A proline, a residue whose ring rarely suits a strand, sits in one of the strands of this target, the nitrogen fixation protein FixH from Streptosporangium saharense.

Target sequence: MKRRGTWAAGCAAVLAGAVLWLLWPGGGSEPTVLRSGTEHYRVRLTVERSGTGPVTIDVADLRGRPVTLRSVTVEPVMTNMGHALEPVTTVAQGPGRYRAERLALPMGGAWALTVLMHGPEGTDRATFPVLVAG

Starting binder sequence: DERLRALREYFERELRELSGDPRKAFRLARSLLDVAFLAADGEDEEMVAQLGRARRFFDERYARVAGDPEEVYRVARSYVDFVFLAIENYLARQ

The binder is a helical miniprotein of 94 residues that initially has no reliably modelled position on the target. All structures and binding outcomes here are computed, and none comes from an experiment. Substitutions are always in the binder, and each candidate is built from and compared with the best design so far.

## Candidate 1: position 19

What does alanine in place of Ser19 do?

Prediction: Computed binding is essentially unchanged. Ala19 lies in a loop and makes no lasting contact with the target, so the starting design stays.

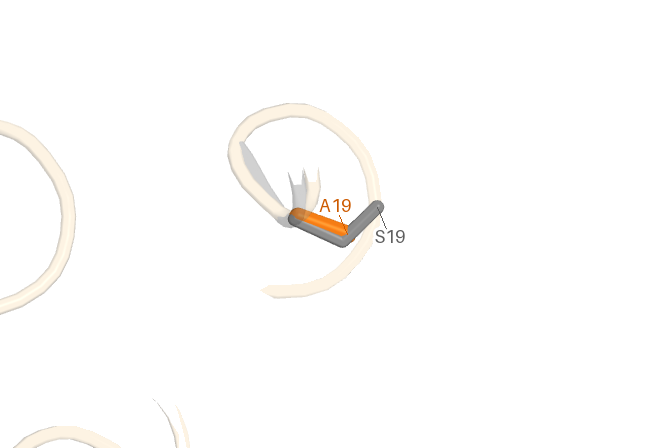
Alanine in place of Ser19, with the old side chain gray and the new one orange; target residues, blue in close-ups, are too distant to appear here. Dashes in these pictures mark polar contacts in a single prediction; the text counts only contacts that most of the models share.

## Candidate 2: position 86

How does isoleucine in place of Ala86, in helix 4, affect the complex?

Prediction: It is predicted to stabilize the complex greatly. The previously unplaced binder now adopts a defined pose, with Ile86 against the target's strand proline, Pro129. The larger, branched side chain probably covers the nonpolar ring in a way that alanine cannot. This becomes the best design so far.

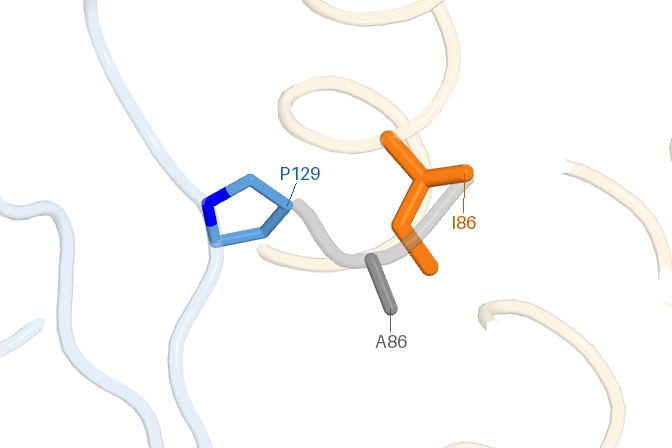
Isoleucine in place of Ala86, with target Pro129.

## Candidate 3: positions 53, 82 and 85

What follows from leucine in place of Arg53, glycine in place of Phe82 and arginine in place of Leu85?

Prediction: Predicted affinity falls sharply, and the pose becomes uncertain. Beforehand, Arg53 in helix 3 only grazes target Leu34 and Leu131. In helix 4, Phe82 rests on target Ala110, Pro129, Val130 and Leu131, and Leu85 on target Ala112. Glycine removes a broad nonpolar surface and may loosen the helix, while arginine brings charge to a nonpolar contact. Either could hurt, but no substitution is isolated, and all are dropped.

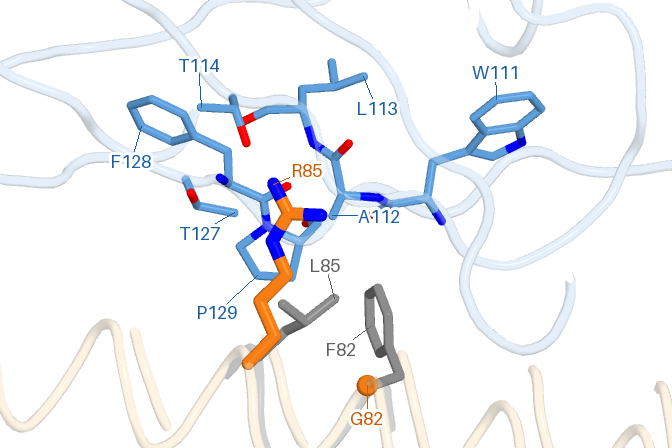
Glycine in place of Phe82 and arginine in place of Leu85, overlaid on the earlier pose, with target residues including Ala112 and Pro129.

## Candidate 4: position 56

What happens with tryptophan in place of Arg56, in helix 3?

Prediction: The candidate is predicted to bind about as well as before. Neither side chain holds a contact with the target. Elsewhere, binder Leu85 gains packing against target Thr127 and Pro129, and binder Asn89 hydrogen-bonds to the Thr127 backbone. These additions bring no evident benefit, and Arg56 stays.

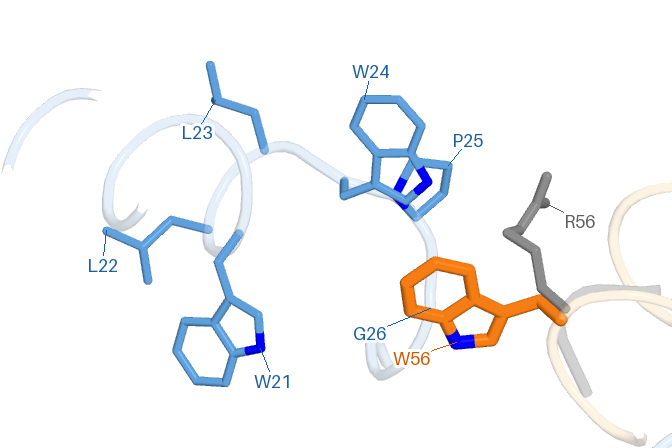
Tryptophan in place of Arg56, with the target stretch from Trp21 to Gly26.

## Candidate 5: position 54

How does the design fare with methionine in place of Ala54, in helix 3?

Prediction: Predicted binding is much weaker. Ala54 lightly touches target Leu131, whereas the methionine version has no dependable pose. The space here may be too tight for a long side chain, even a nonpolar one. Alanine is retained.

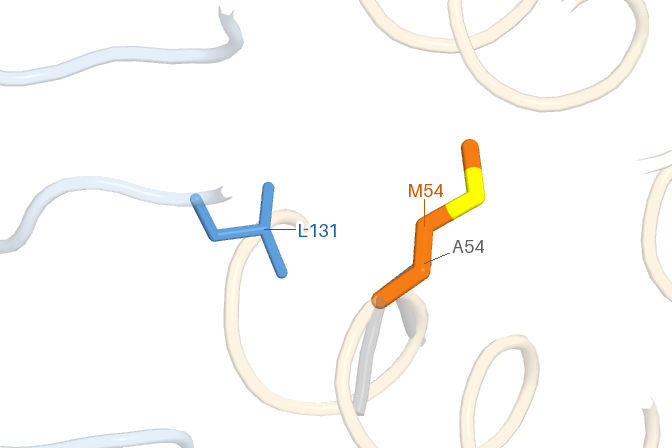
Methionine in place of Ala54, overlaid on the earlier pose, with target Leu131.

## Candidate 6: position 81

What is the effect of glutamate in place of Asp81, in helix 4?

Prediction: Predicted affinity rises. Aspartate lies against Thr79 in a target loop; glutamate keeps that contact and adds a hydrogen bond to the backbone of target Asn80. Since the charge is the same, the reach of one extra methylene group is the likely advantage. Glu81 joins Ile86 in the best design so far.

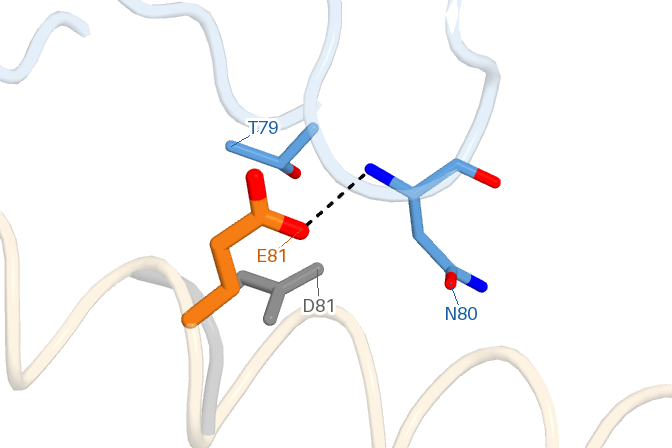
Glutamate in place of Asp81, with target Thr79 and Asn80.

## Candidate 7: position 81

What does asparagine in place of Glu81 do?

Prediction: It is predicted to diminish binding. The shorter, neutral side chain hydrogen-bonds to the backbone of target Thr79, giving up glutamate's packing there and its bond to target Asn80. Binder Arg77 also loses its hydrogen bond and packing with Asn80, and a new contact from binder Ser78 to that residue apparently fails to compensate. Glu81 stays.

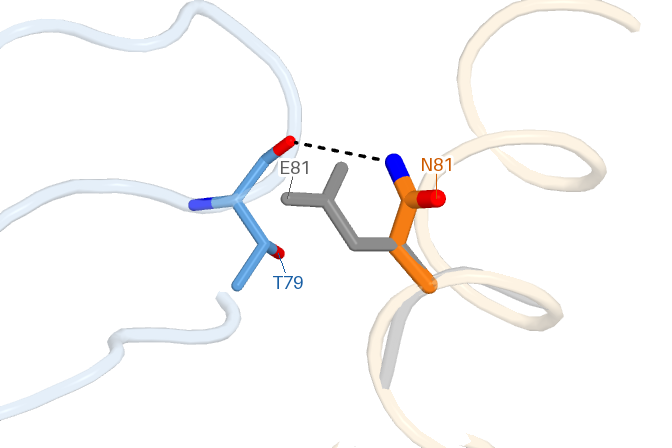
Asparagine in place of Glu81, with target Thr79.

## Candidate 8: positions 58, 86 and 92

What happens with tryptophan in place of Phe58, valine in place of Ile86 and proline in place of Ala92?

Prediction: Together they are predicted to destabilize the complex severely, leaving no clear pose. Beforehand, Phe58 in helix 3 sits against target Ala110, Ile86 meets target Pro129, and Ala92 in helix 4 brushes target Ser36, Gly37 and Arg42. Tryptophan may crowd its site, valine may fall short, and proline may distort the helix. Their effects cannot be separated, and none is kept.

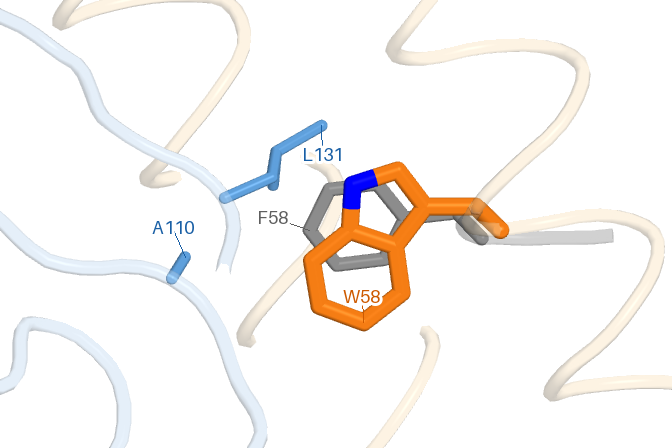
Tryptophan in place of Phe58, with target Ala110 and Leu131.

## Candidate 9: position 24

How does arginine in place of Lys24, in helix 2, affect binding?

Prediction: Modelled affinity holds level. One positive side chain replaces another, and neither engages the target consistently. Lys24 remains.

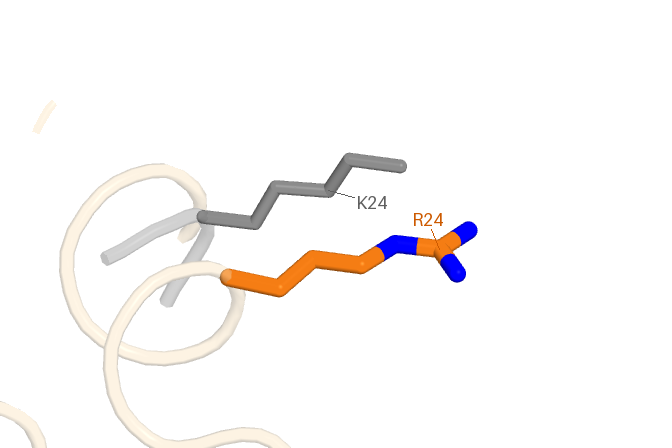
Arginine in place of Lys24, with no target residue near enough to show.

## Candidate 10: positions 3, 19 and 91

What follows from glutamate in place of Arg3, alanine in place of Ser19 and arginine in place of Leu91?

Prediction: This candidate is predicted to bind better. The positions lie in helix 1, a loop and helix 4, respectively, and none has a persistent target contact before or after, so contacts do not explain the gain. Ala19 alone makes little difference in the starting design, but its share here is unknown. All three are carried forward.

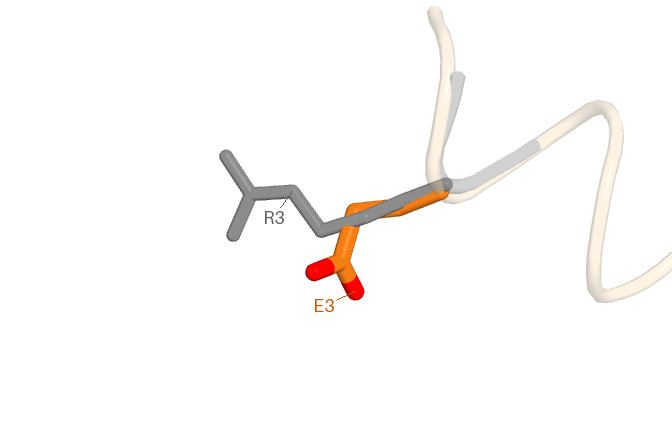
Glutamate in place of Arg3, with no target residue near enough to show.

## Candidate 11: position 49

What is the effect of arginine in place of Ala49, in helix 3?

Prediction: Expected binding hardly moves. Alanine has no regular target partner, while arginine puts a positive charge near target Arg35. Any repulsion seems tolerable, perhaps because both side chains are flexible. Ala49 stays.

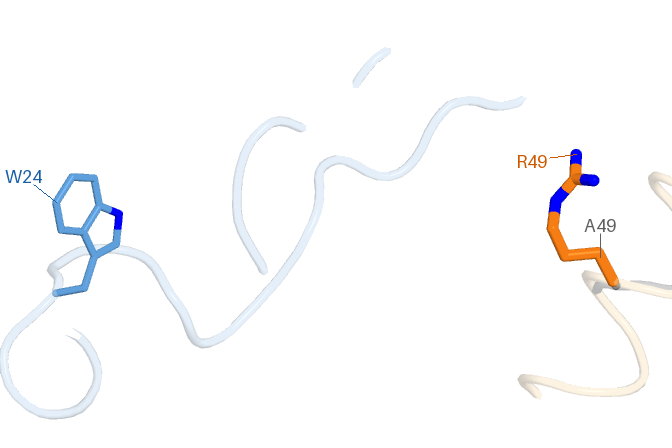
Arginine in place of Ala49, with target Trp24.

## Candidate 12: position 53

How does the design fare with glutamine in place of Arg53?

Prediction: Predicted affinity is about the same. Arginine skims target Leu34 and Leu131, glutamine skims only Leu131, and binder Gln50 loses its packing against Leu34. These contacts appear to contribute little. The substitution is not adopted.

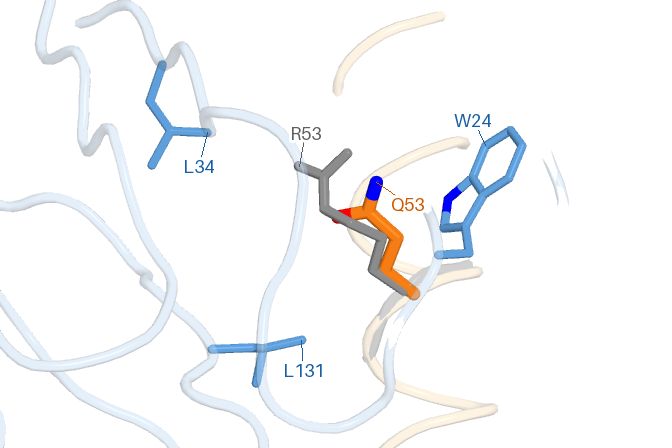
Glutamine in place of Arg53, with target Trp24, Leu34 and Leu131.

## Candidate 13: positions 38, 56 and 78

What happens with arginine in place of Leu38, methionine in place of Arg56 and alanine in place of Ser78?

Prediction: The complex is predicted to be about as stable as before. Position 38, in helix 2, loses a faint contact with target Ala13. Arg56, which in the best design so far brushes target Trp21, Trp24, Pro25 and Gly26, gives way to a methionine with no lasting partner. In helix 4, Ser78's hydrogen bond to target Thr79 is replaced by light contact with Thr79 and Asn80. That bond seems dispensable, at least in this combination. None of the substitutions is kept.

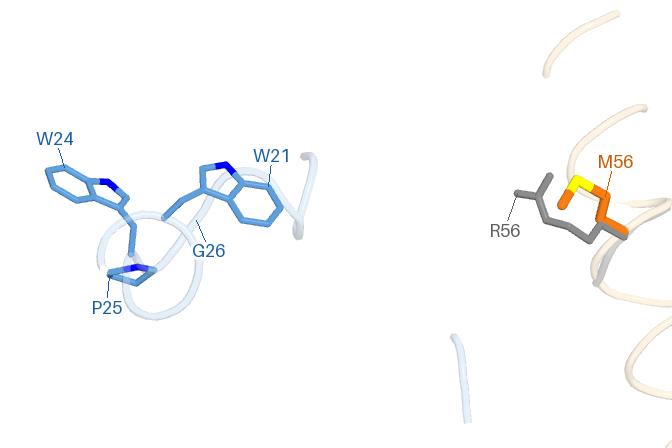
Methionine in place of Arg56, with target Trp21, Trp24, Pro25 and Gly26.

## Candidate 14: position 81

What does arginine in place of Glu81 do?

Prediction: Computed affinity stays roughly level despite the reversed charge. Arginine still lies against target Thr79, and hydrogen-bonds to its backbone instead of that of Asn80. Binder Arg77 picks up a bond to the Asn80 backbone. This suggests that length and hydrogen bonding together matter more here than the sign of the charge. Glu81 is retained.

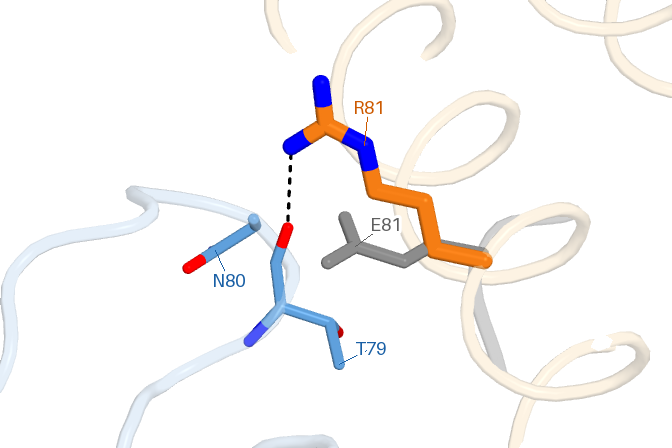
Arginine in place of Glu81, with target Thr79 and Asn80.

## Candidate 15: position 56

How does tyrosine in place of Arg56 affect the complex?

Prediction: Predicted binding is much the same. Arginine's glancing contacts with target Trp21 and Trp24 through Gly26 disappear, and tyrosine forms no stable replacement. As with tryptophan and methionine, added nonpolar bulk seems to find no use here. Arg56 stays.

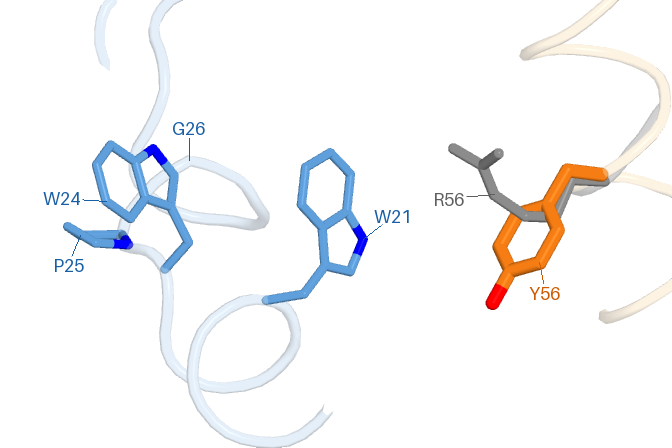
Tyrosine in place of Arg56, with target Trp21, Trp24, Pro25 and Gly26.

## Candidate 16: position 81

What is the effect of aspartate in place of Glu81?

Prediction: The candidate is predicted to bind worse. Aspartate keeps the contact with target Thr79 but loses the hydrogen bond to the target's Asn80 backbone. This mirrors candidate 6 and supports the inference that reach matters. Glu81 stays.

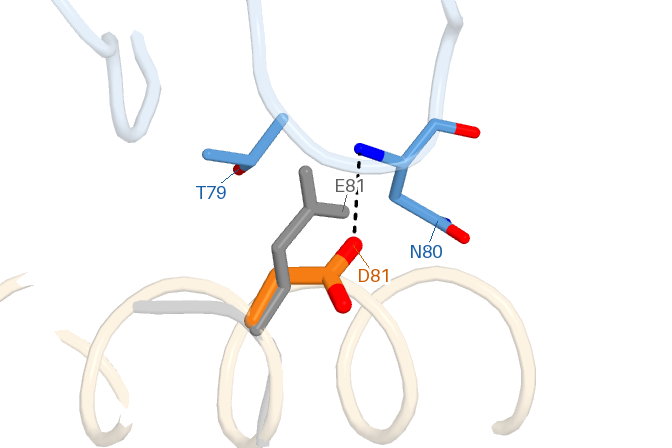
Aspartate in place of Glu81, with target Thr79 and Asn80.

## What this target wants

The best design overall is candidate 10: DEELRALREYFERELRELAGDPRKAFRLARSLLDVAFLAADGEDEEMVAQLGRARRFFDERYARVAGDPEEVYRVARSYVEFVFLIIENYRARQ

It carries Glu3, Ala19, Glu81, Ile86 and Arg91, has a confidently modelled interface, and is predicted to bind far better than the starting design.

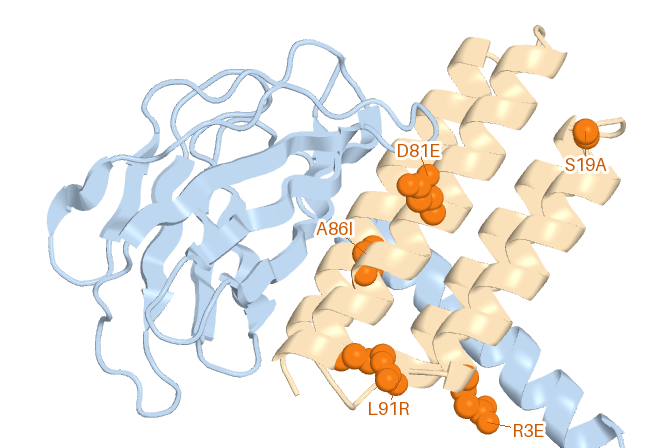
The final complex, with the target pale blue, the binder pale orange and the side chains that differ from the start as orange spheres.

The predictions favor a nonpolar face on binder helices 3 and 4, laid over the target's strands. The clearest preference is for isoleucine over alanine at position 86, against target Pro129. Around it, binder Phe82 covers target Ala110 and Pro129 through Leu131, and binder Leu85 meets target Ala112. Binder Phe57 rests on target Gly109 and Leu131, and binder Phe58 on target Ala110. These aromatic and aliphatic neighbours look worth preserving, though none is tested alone.

At the target's Thr79 and Asn80 loop, the predictions favor a long side chain at binder position 81 that can both pack and hydrogen-bond to the backbone: glutamate or arginine rather than aspartate or asparagine. Other modelled polar contacts, not directly tested, link binder Glu46 and Asn89 to target Arg35, binder Arg61 and Arg64 to the backbone of target Gly134, and binder Arg74 and Arg77 to target Asn80.

Substitutions at binder positions 24, 49, 53 and 56 offer no predicted gain. The predictions favor keeping position 54 small, and avoiding combinations that shrink the central nonpolar side chains while adding charge among them or putting glycine or proline into helix 4.